The target was the sulfurtransferase TusA from Pseudovibrio.

Target sequence: MEDTNILDLRGLNCPLPVMKTRKHLKRMAKGEQLVVKATDPMSAIDIPHMCQQDGHVLIENKMVGDVRQFKIEC

Starting nanobody (both chains numbered sequentially): EVQLVESGGGLVQPGGSLTLSCAASGFTFSDNVLAWYRQAPGKKRELVAGVYIDGPTHYMDSVKGRFTISRDNAKNSVYLQMNSLRAEDTAVYYCAAADTDTKLDVYWGQGTLVTVSS

The two are predicted to dock like this:
Amino acid sequence: MEDTNILDLRGLNCPLPVMKTRKHLKRMAKGEQLVVKATDPMSAIDIPHMCQQDGHVLIENKMVGDVRQFKIEC
Amino acid sequence: EVQLVESGGGLVQPGGSLTLSCAASGFTFSDNVLAWYRQAPGKKRELVAGVYIDGPTHYMDSVKGRFTISRDNAKNSVYLQMNSLRAEDTAVYYCAAADTDTKLDVYWGQGTLVTVSS
Repeated sequence: MEDTNILDLRGLNCPLPVMKTRKHLKRMAKGEQLVVKATDPMSAIDIPHMCQQDGHVLIENKMVGDVRQFKIEC
Repeated sequence: EVQLVESGGGLVQPGGSLTLSCAASGFTFSDNVLAWYRQAPGKKRELVAGVYIDGPTHYMDSVKGRFTISRDNAKNSVYLQMNSLRAEDTAVYYCAAADTDTKLDVYWGQGTLVTVSS
């Protein structure tokens, strides 16, 4: 079974969503996927930026209602 | 075509001030969060300040009280007022934007160099 990790960061404000996402990704194996849920609009900039800077693949970046949902492959 | 064009960088003495500007085109500016990032030599690019769609702001701790981010939706522009500059503020400063549509790319400017030196 593909283990879909879910990191719920709704209600947290910059810089916490990107910091917690980066920390979680450091513990993951290459190729594993993480779903991140965030409500801080600044996450639309800083999480994709962190992925590019740290060499993670941003698979999805979409709005589900008022929640921005990222799918990241480590 | 989306464009973000930074200006206002230059050489300034410690304690001095500069205003950076970022002029935007090719997207609905008022629907975007805006940010300034910087990259110092040999370091990773880091968030300096952000401004939300409805006006609230965020600053990294080392610039609070010295830097002010603002947006002018009528001019499609975001600004960074930098006061009490220090040598550690030397970096290339980048403007960034992201919108709320389903195609959620982050847009980046080319960068403007700020050098703080005696």

All structures and effects on binding described here were predictions, presumably reasonable ones, and none was measured.

## Variant 1: G50F and Y52L

Swapping G50F and Y52L together in CDR2 gave a far poorer predicted binder. Binder Y52 had hydrogen-bonded to target D40 and rested against D40, P41 and M42, while G50 only grazed target M42. The variant could not be placed reliably. Crowding at position 50 or the lost hydrogen bond could have been responsible, and the starting sequence remained the working design.

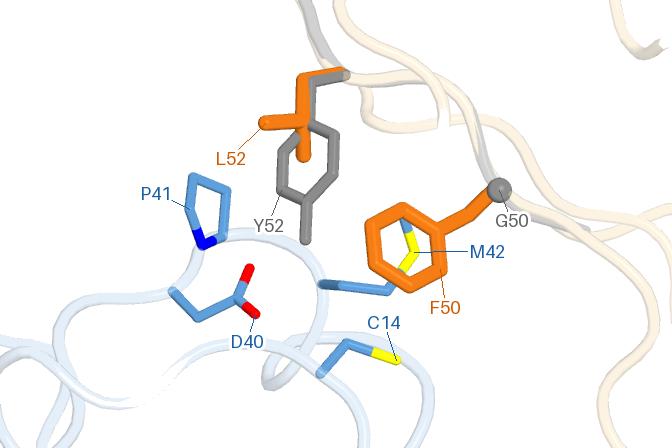
G50F and Y52L are overlaid on the earlier pose near target C14, D40, P41 and M42, with old side chains gray, new ones orange and target residues blue. Only one of the repeated predictions is pictured each time, with dashes for its possible hydrogen bonds; the text goes by what most predictions agree on, which may be fewer bonds.

## Variant 2: T100V and K103D

The CDR3 swaps T100V and K103D were expected to enhance affinity. T100 had only brushed target M63 and R68, whereas valine found a nonpolar partner in target P41. K103 had made no lasting contact, but aspartate lay against target K62, plausibly helped by their opposite charges, and hydrogen-bonded to the M63 backbone. Binder A96 also gained contact with target I45. Both swaps entered the working design, their separate contributions unknown.

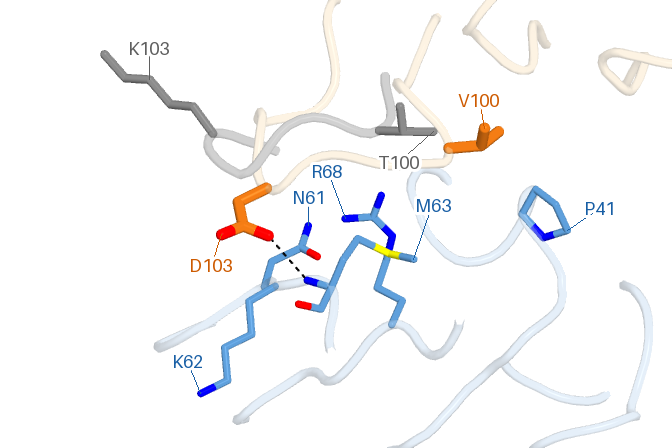
T100V and K103D are shown with target P41, K62, M63 and R68.

## Variant 3: T102F

T102F left predicted binding about the same and was not kept. Both residues hydrogen-bonded to target R68 through the CDR3 backbone, an interaction that needed no particular side chain.

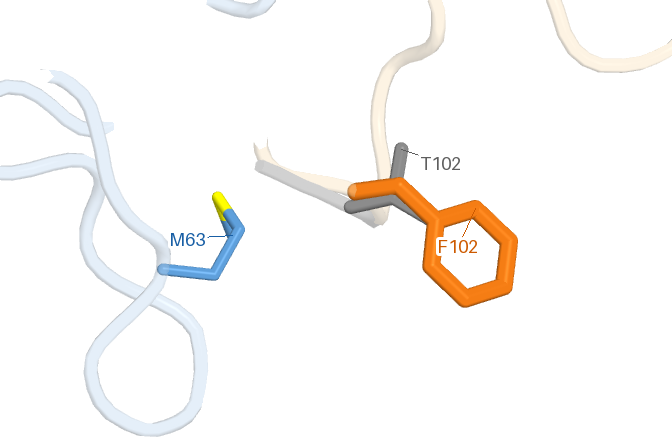
T102F is shown beside target M63.

## Variant 4: V33N

The calculation strongly disfavored V33N in CDR1. Valine had nestled against target P41, M42 and I45, and with asparagine no dependable binding arrangement emerged. A polar amide was probably a poor match for this hydrophobic patch, which offered little to replace its hydrogen bonds with water.

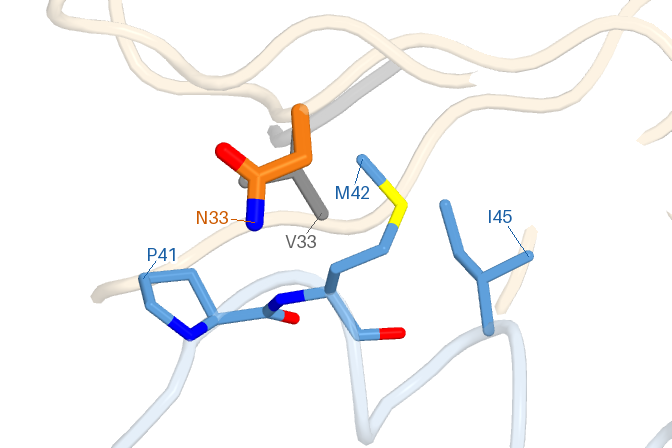
V33N is shown with target P41, M42 and I45.

## Variant 5: A35V

A35V, also in CDR1, was expected to reduce affinity sharply. Alanine had only skimmed target M42 and I45, yet valine left the binder's position uncertain. That light contact explained little, though the branched side chain may have lacked room.

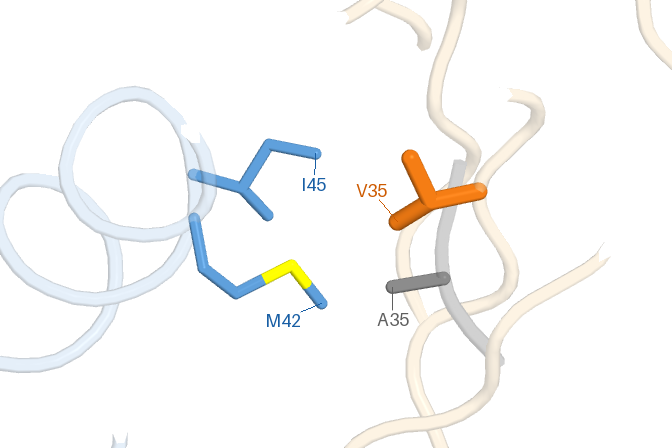
A35V appears beside target M42 and I45.

## Variant 6: Y52E

With Y52E, the nanobody became a much poorer predicted binder. Tyrosine had covered target P41 and M42 and hydrogen-bonded to D40, while the glutamate variant had no convincing placement. The swap presumably both sacrificed packing and set a negative charge against acidic D40.

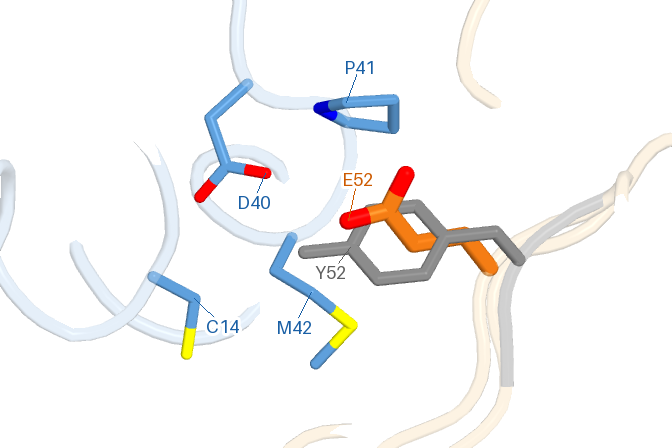
Y52E is shown with target C14, D40, P41 and M42.

## Variant 7: L34F and D103Y

The pair L34F and D103Y was disfavored by the calculation. In CDR1, either residue at 34 made only glancing contact with target M42 and I45. Y103 lay against target E60 and N61, giving up aspartate's contacts with K62 and the M63 backbone, and binder A96 lost contact with target I45. These losses suggested a cost at 103, but neither swap was tested alone.

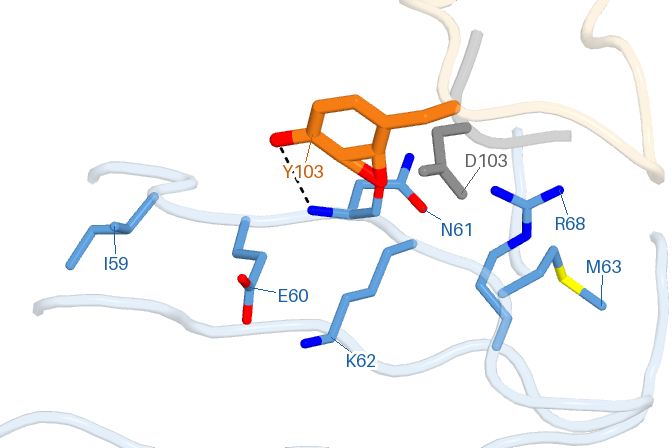
D103Y is shown with target I59 through M63 and R68.

## Variant 8: D101Y

D101Y produced a better predicted binder and joined the working design. Both side chains at this CDR3 position merely brushed target M63 and R68, so the contacts did not explain the gain. Removing the aspartate could have mattered more than adding a ring.

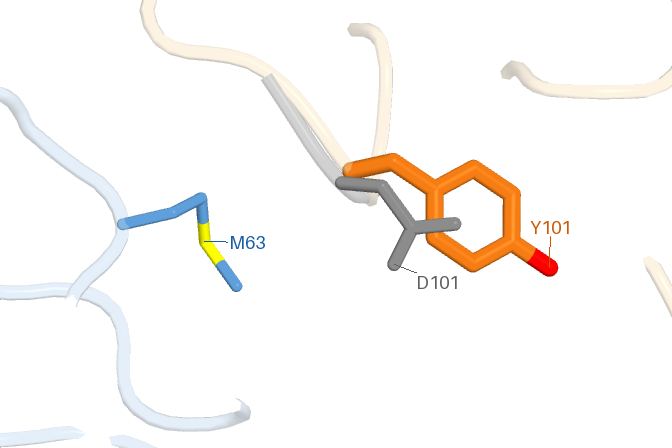
D101Y appears beside target M63.

## Variant 9: A96V and T102M

A large drop in affinity was expected from A96V with T102M. Binder residue 96 still met target I45, and 102 kept its backbone hydrogen bond to target R68. Since position 102 had tolerated phenylalanine, crowding by valine against I45 seemed the likelier cause, although the pairing left this unproven.

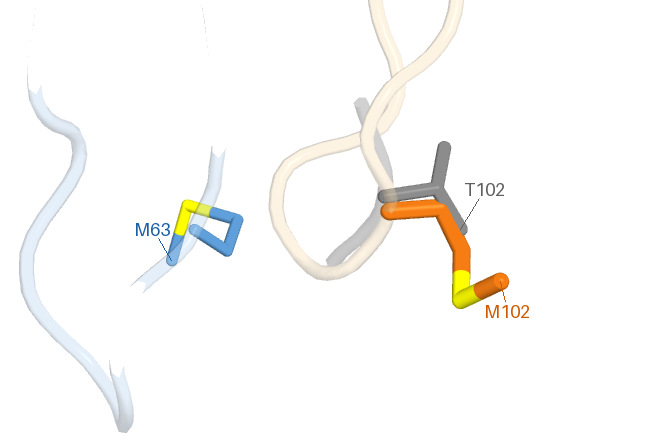
T102M is shown near target M63.

## Variant 10: A97S and V106I

Together, A97S and V106I in CDR3 were heavily disfavored by the calculation. Serine, like alanine, hardly reached target I45, and isoleucine kept valine's contacts with target I45 and P48. Binder A96, however, lost its packing against I45. Added polarity at 97 or added bulk at 106 may have shifted the loop.

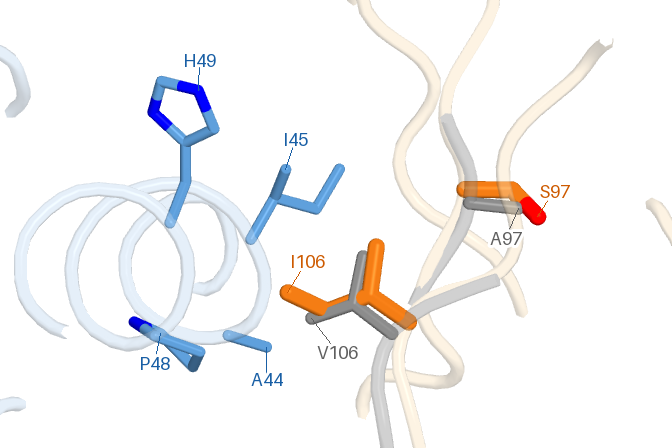
A97S and V106I are shown with target A44, I45, P48 and H49.

## Variant 11: P56S and D99N

The calculation favored P56S with D99N, and both were carried forward. Position 56 in CDR2 had no persistent target contact before or after, and 99 kept its backbone hydrogen bond to target R68. The contacts offered no explanation, leaving loop flexibility or reduced negative charge as possibilities.

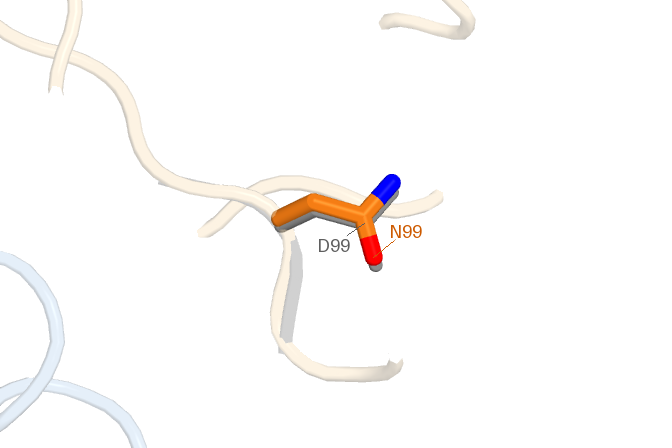
D99N is shown with no target residue close enough to draw.

## Variant 12: V100W

V100W made a far poorer predicted binder. Tryptophan preserved the contact with target P41 and even added a backbone hydrogen bond to target R68, so no lost contact accounted for the result. Its large ring may have strained CDR3 where valine had fitted comfortably.

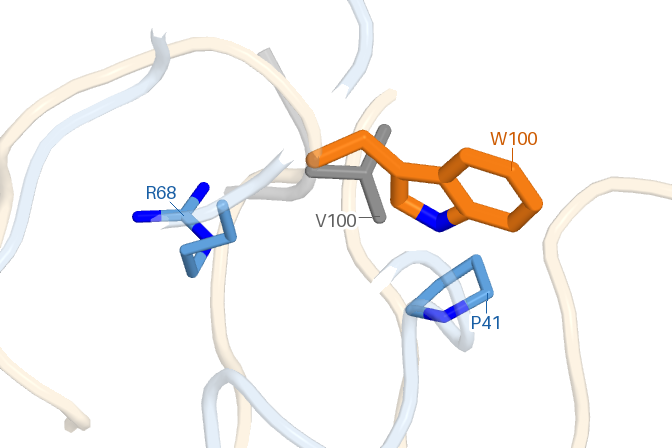
V100W appears with target P41 and R68.

## Variant 13: Y52R and Y101K

Expected affinity was essentially unchanged by Y52R with Y101K, and the working design kept both tyrosines. Arginine replaced the hydrogen bond to target D40 with a salt bridge and still lay along P41 and M42, while binder L47 gained contact with M42. K101 remained at the fringe of target M63 and R68. Arginine apparently could do both of tyrosine's jobs at 52, though offsetting effects of the two swaps were possible.

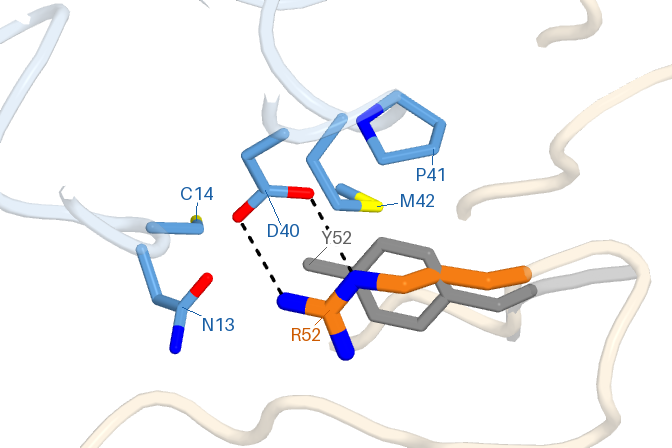
Y52R is shown with target N13, C14, D40, P41 and M42.

## Variant 14: N99R

N99R was expected to reduce affinity. The backbone hydrogen bond to target R68 survived, and binder V100 gained one to the same residue, so the contacts did not reveal the cost. A long, positive side chain may have suited this loop poorly.

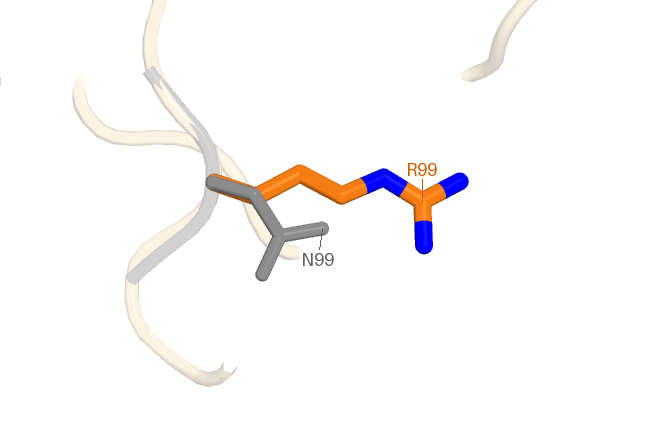
N99R is shown without target residues, as none lay close enough.

## Variant 15: H58F

A poorer predicted binder resulted from H58F in CDR2. Phenylalanine kept histidine's contact with target C14 and also reached M42, while binder M60 met target P15. The added contacts left the decline unexplained, although histidine's smaller, polar ring may have suited the site better.

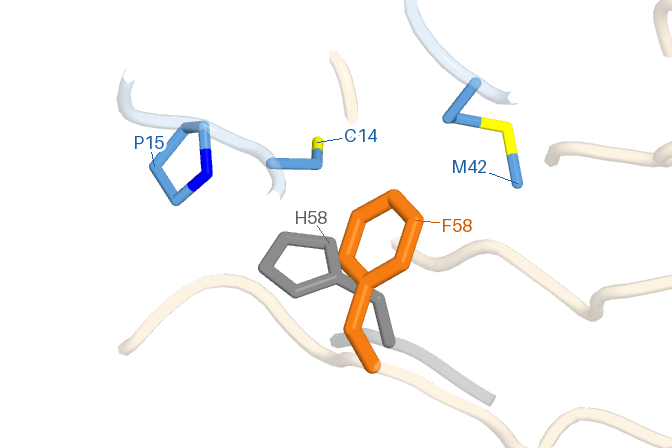
H58F appears with target C14, P15 and M42.

## Variant 16: Y101S

The calculation was largely indifferent to Y101S, so tyrosine stayed. Serine touched target M63 and R68 just as lightly. That such different side chains fared alike supported the inference that the earlier gain at 101 came from losing aspartate.

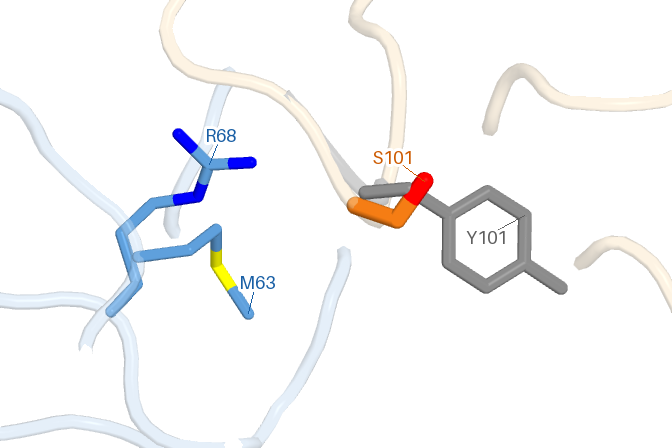
Y101S is shown beside target M63 and R68.

## Variant 17: V106P

V106P was expected to enhance affinity and entered the working design. Proline retained valine's packing against target I45 and P48. Nearby, binder D105 gained a hydrogen bond to target N61, and framework W108 reached target I45. By restricting the backbone, proline may have held its neighbors in more useful positions.

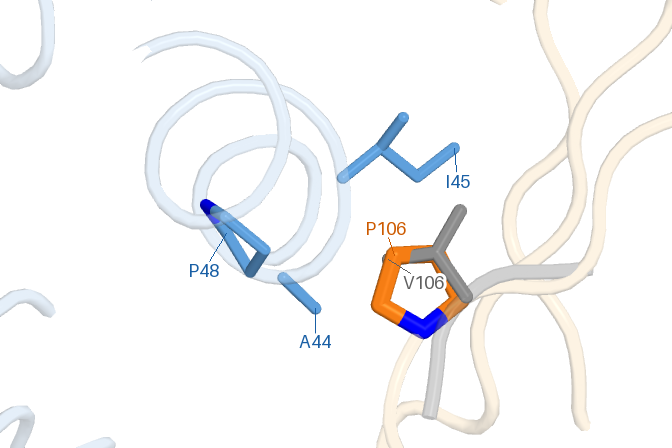
V106P is shown with target A44, I45 and P48.

## What the target wanted

The best design carried P56S, D99N, T100V, D101Y, K103D and V106P. It was a far better predicted binder than the start, with a confidently modelled interface.

Final sequence: EVQLVESGGGLVQPGGSLTLSCAASGFTFSDNVLAWYRQAPGKKRELVAGVYIDGSTHYMDSVKGRFTISRDNAKNSVYLQMNSLRAEDTAVYYCAAANVYTDLDPYWGQGTLVTVSS

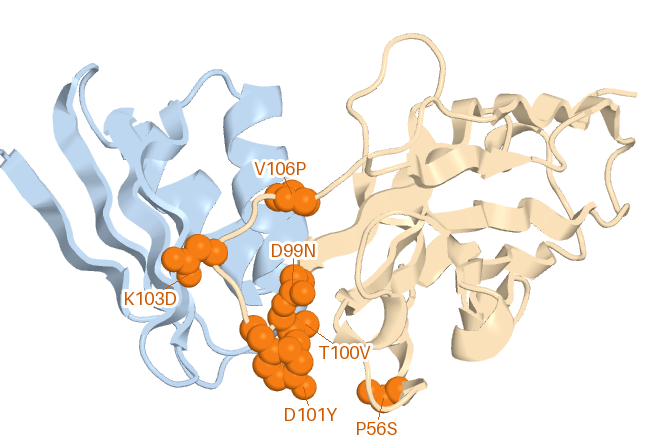
The final complex is shown with the target pale blue, the binder pale orange and side chains that differ from the start as orange spheres.

The predictions favored compact, nonpolar side chains against the target's helical patch of P41, M42, A44, I45 and P48. Binder V33, A96, A98, V100 and P106 supplied these, and the framework aromatics Y37 and W108 covered target I45 and H49.

Around that patch, the favored design used polar partners. Binder position 52 appeared to need a side chain able both to pack and to donate a hydrogen bond to target D40, meaning tyrosine or perhaps arginine. Histidine was preferred over phenylalanine at 58, beside target C14. In CDR3, D103 met target K62 and the M63 backbone, D105 bonded to target N61, and the backbones of 99 and 102 held target R68. Framework K44 and R45, never varied, engaged target H49, Q53 and D54. Binder position 102 accepted threonine or phenylalanine, and 101 accepted tyrosine or serine.

The predictions argued against a polar residue at binder position 33, acidic residues at 52 or 101, arginine at 99, and extra bulk at 35 or 100. Larger side chains at 50, 96, 97 and 106 were also suspect, though that evidence came only from paired swaps.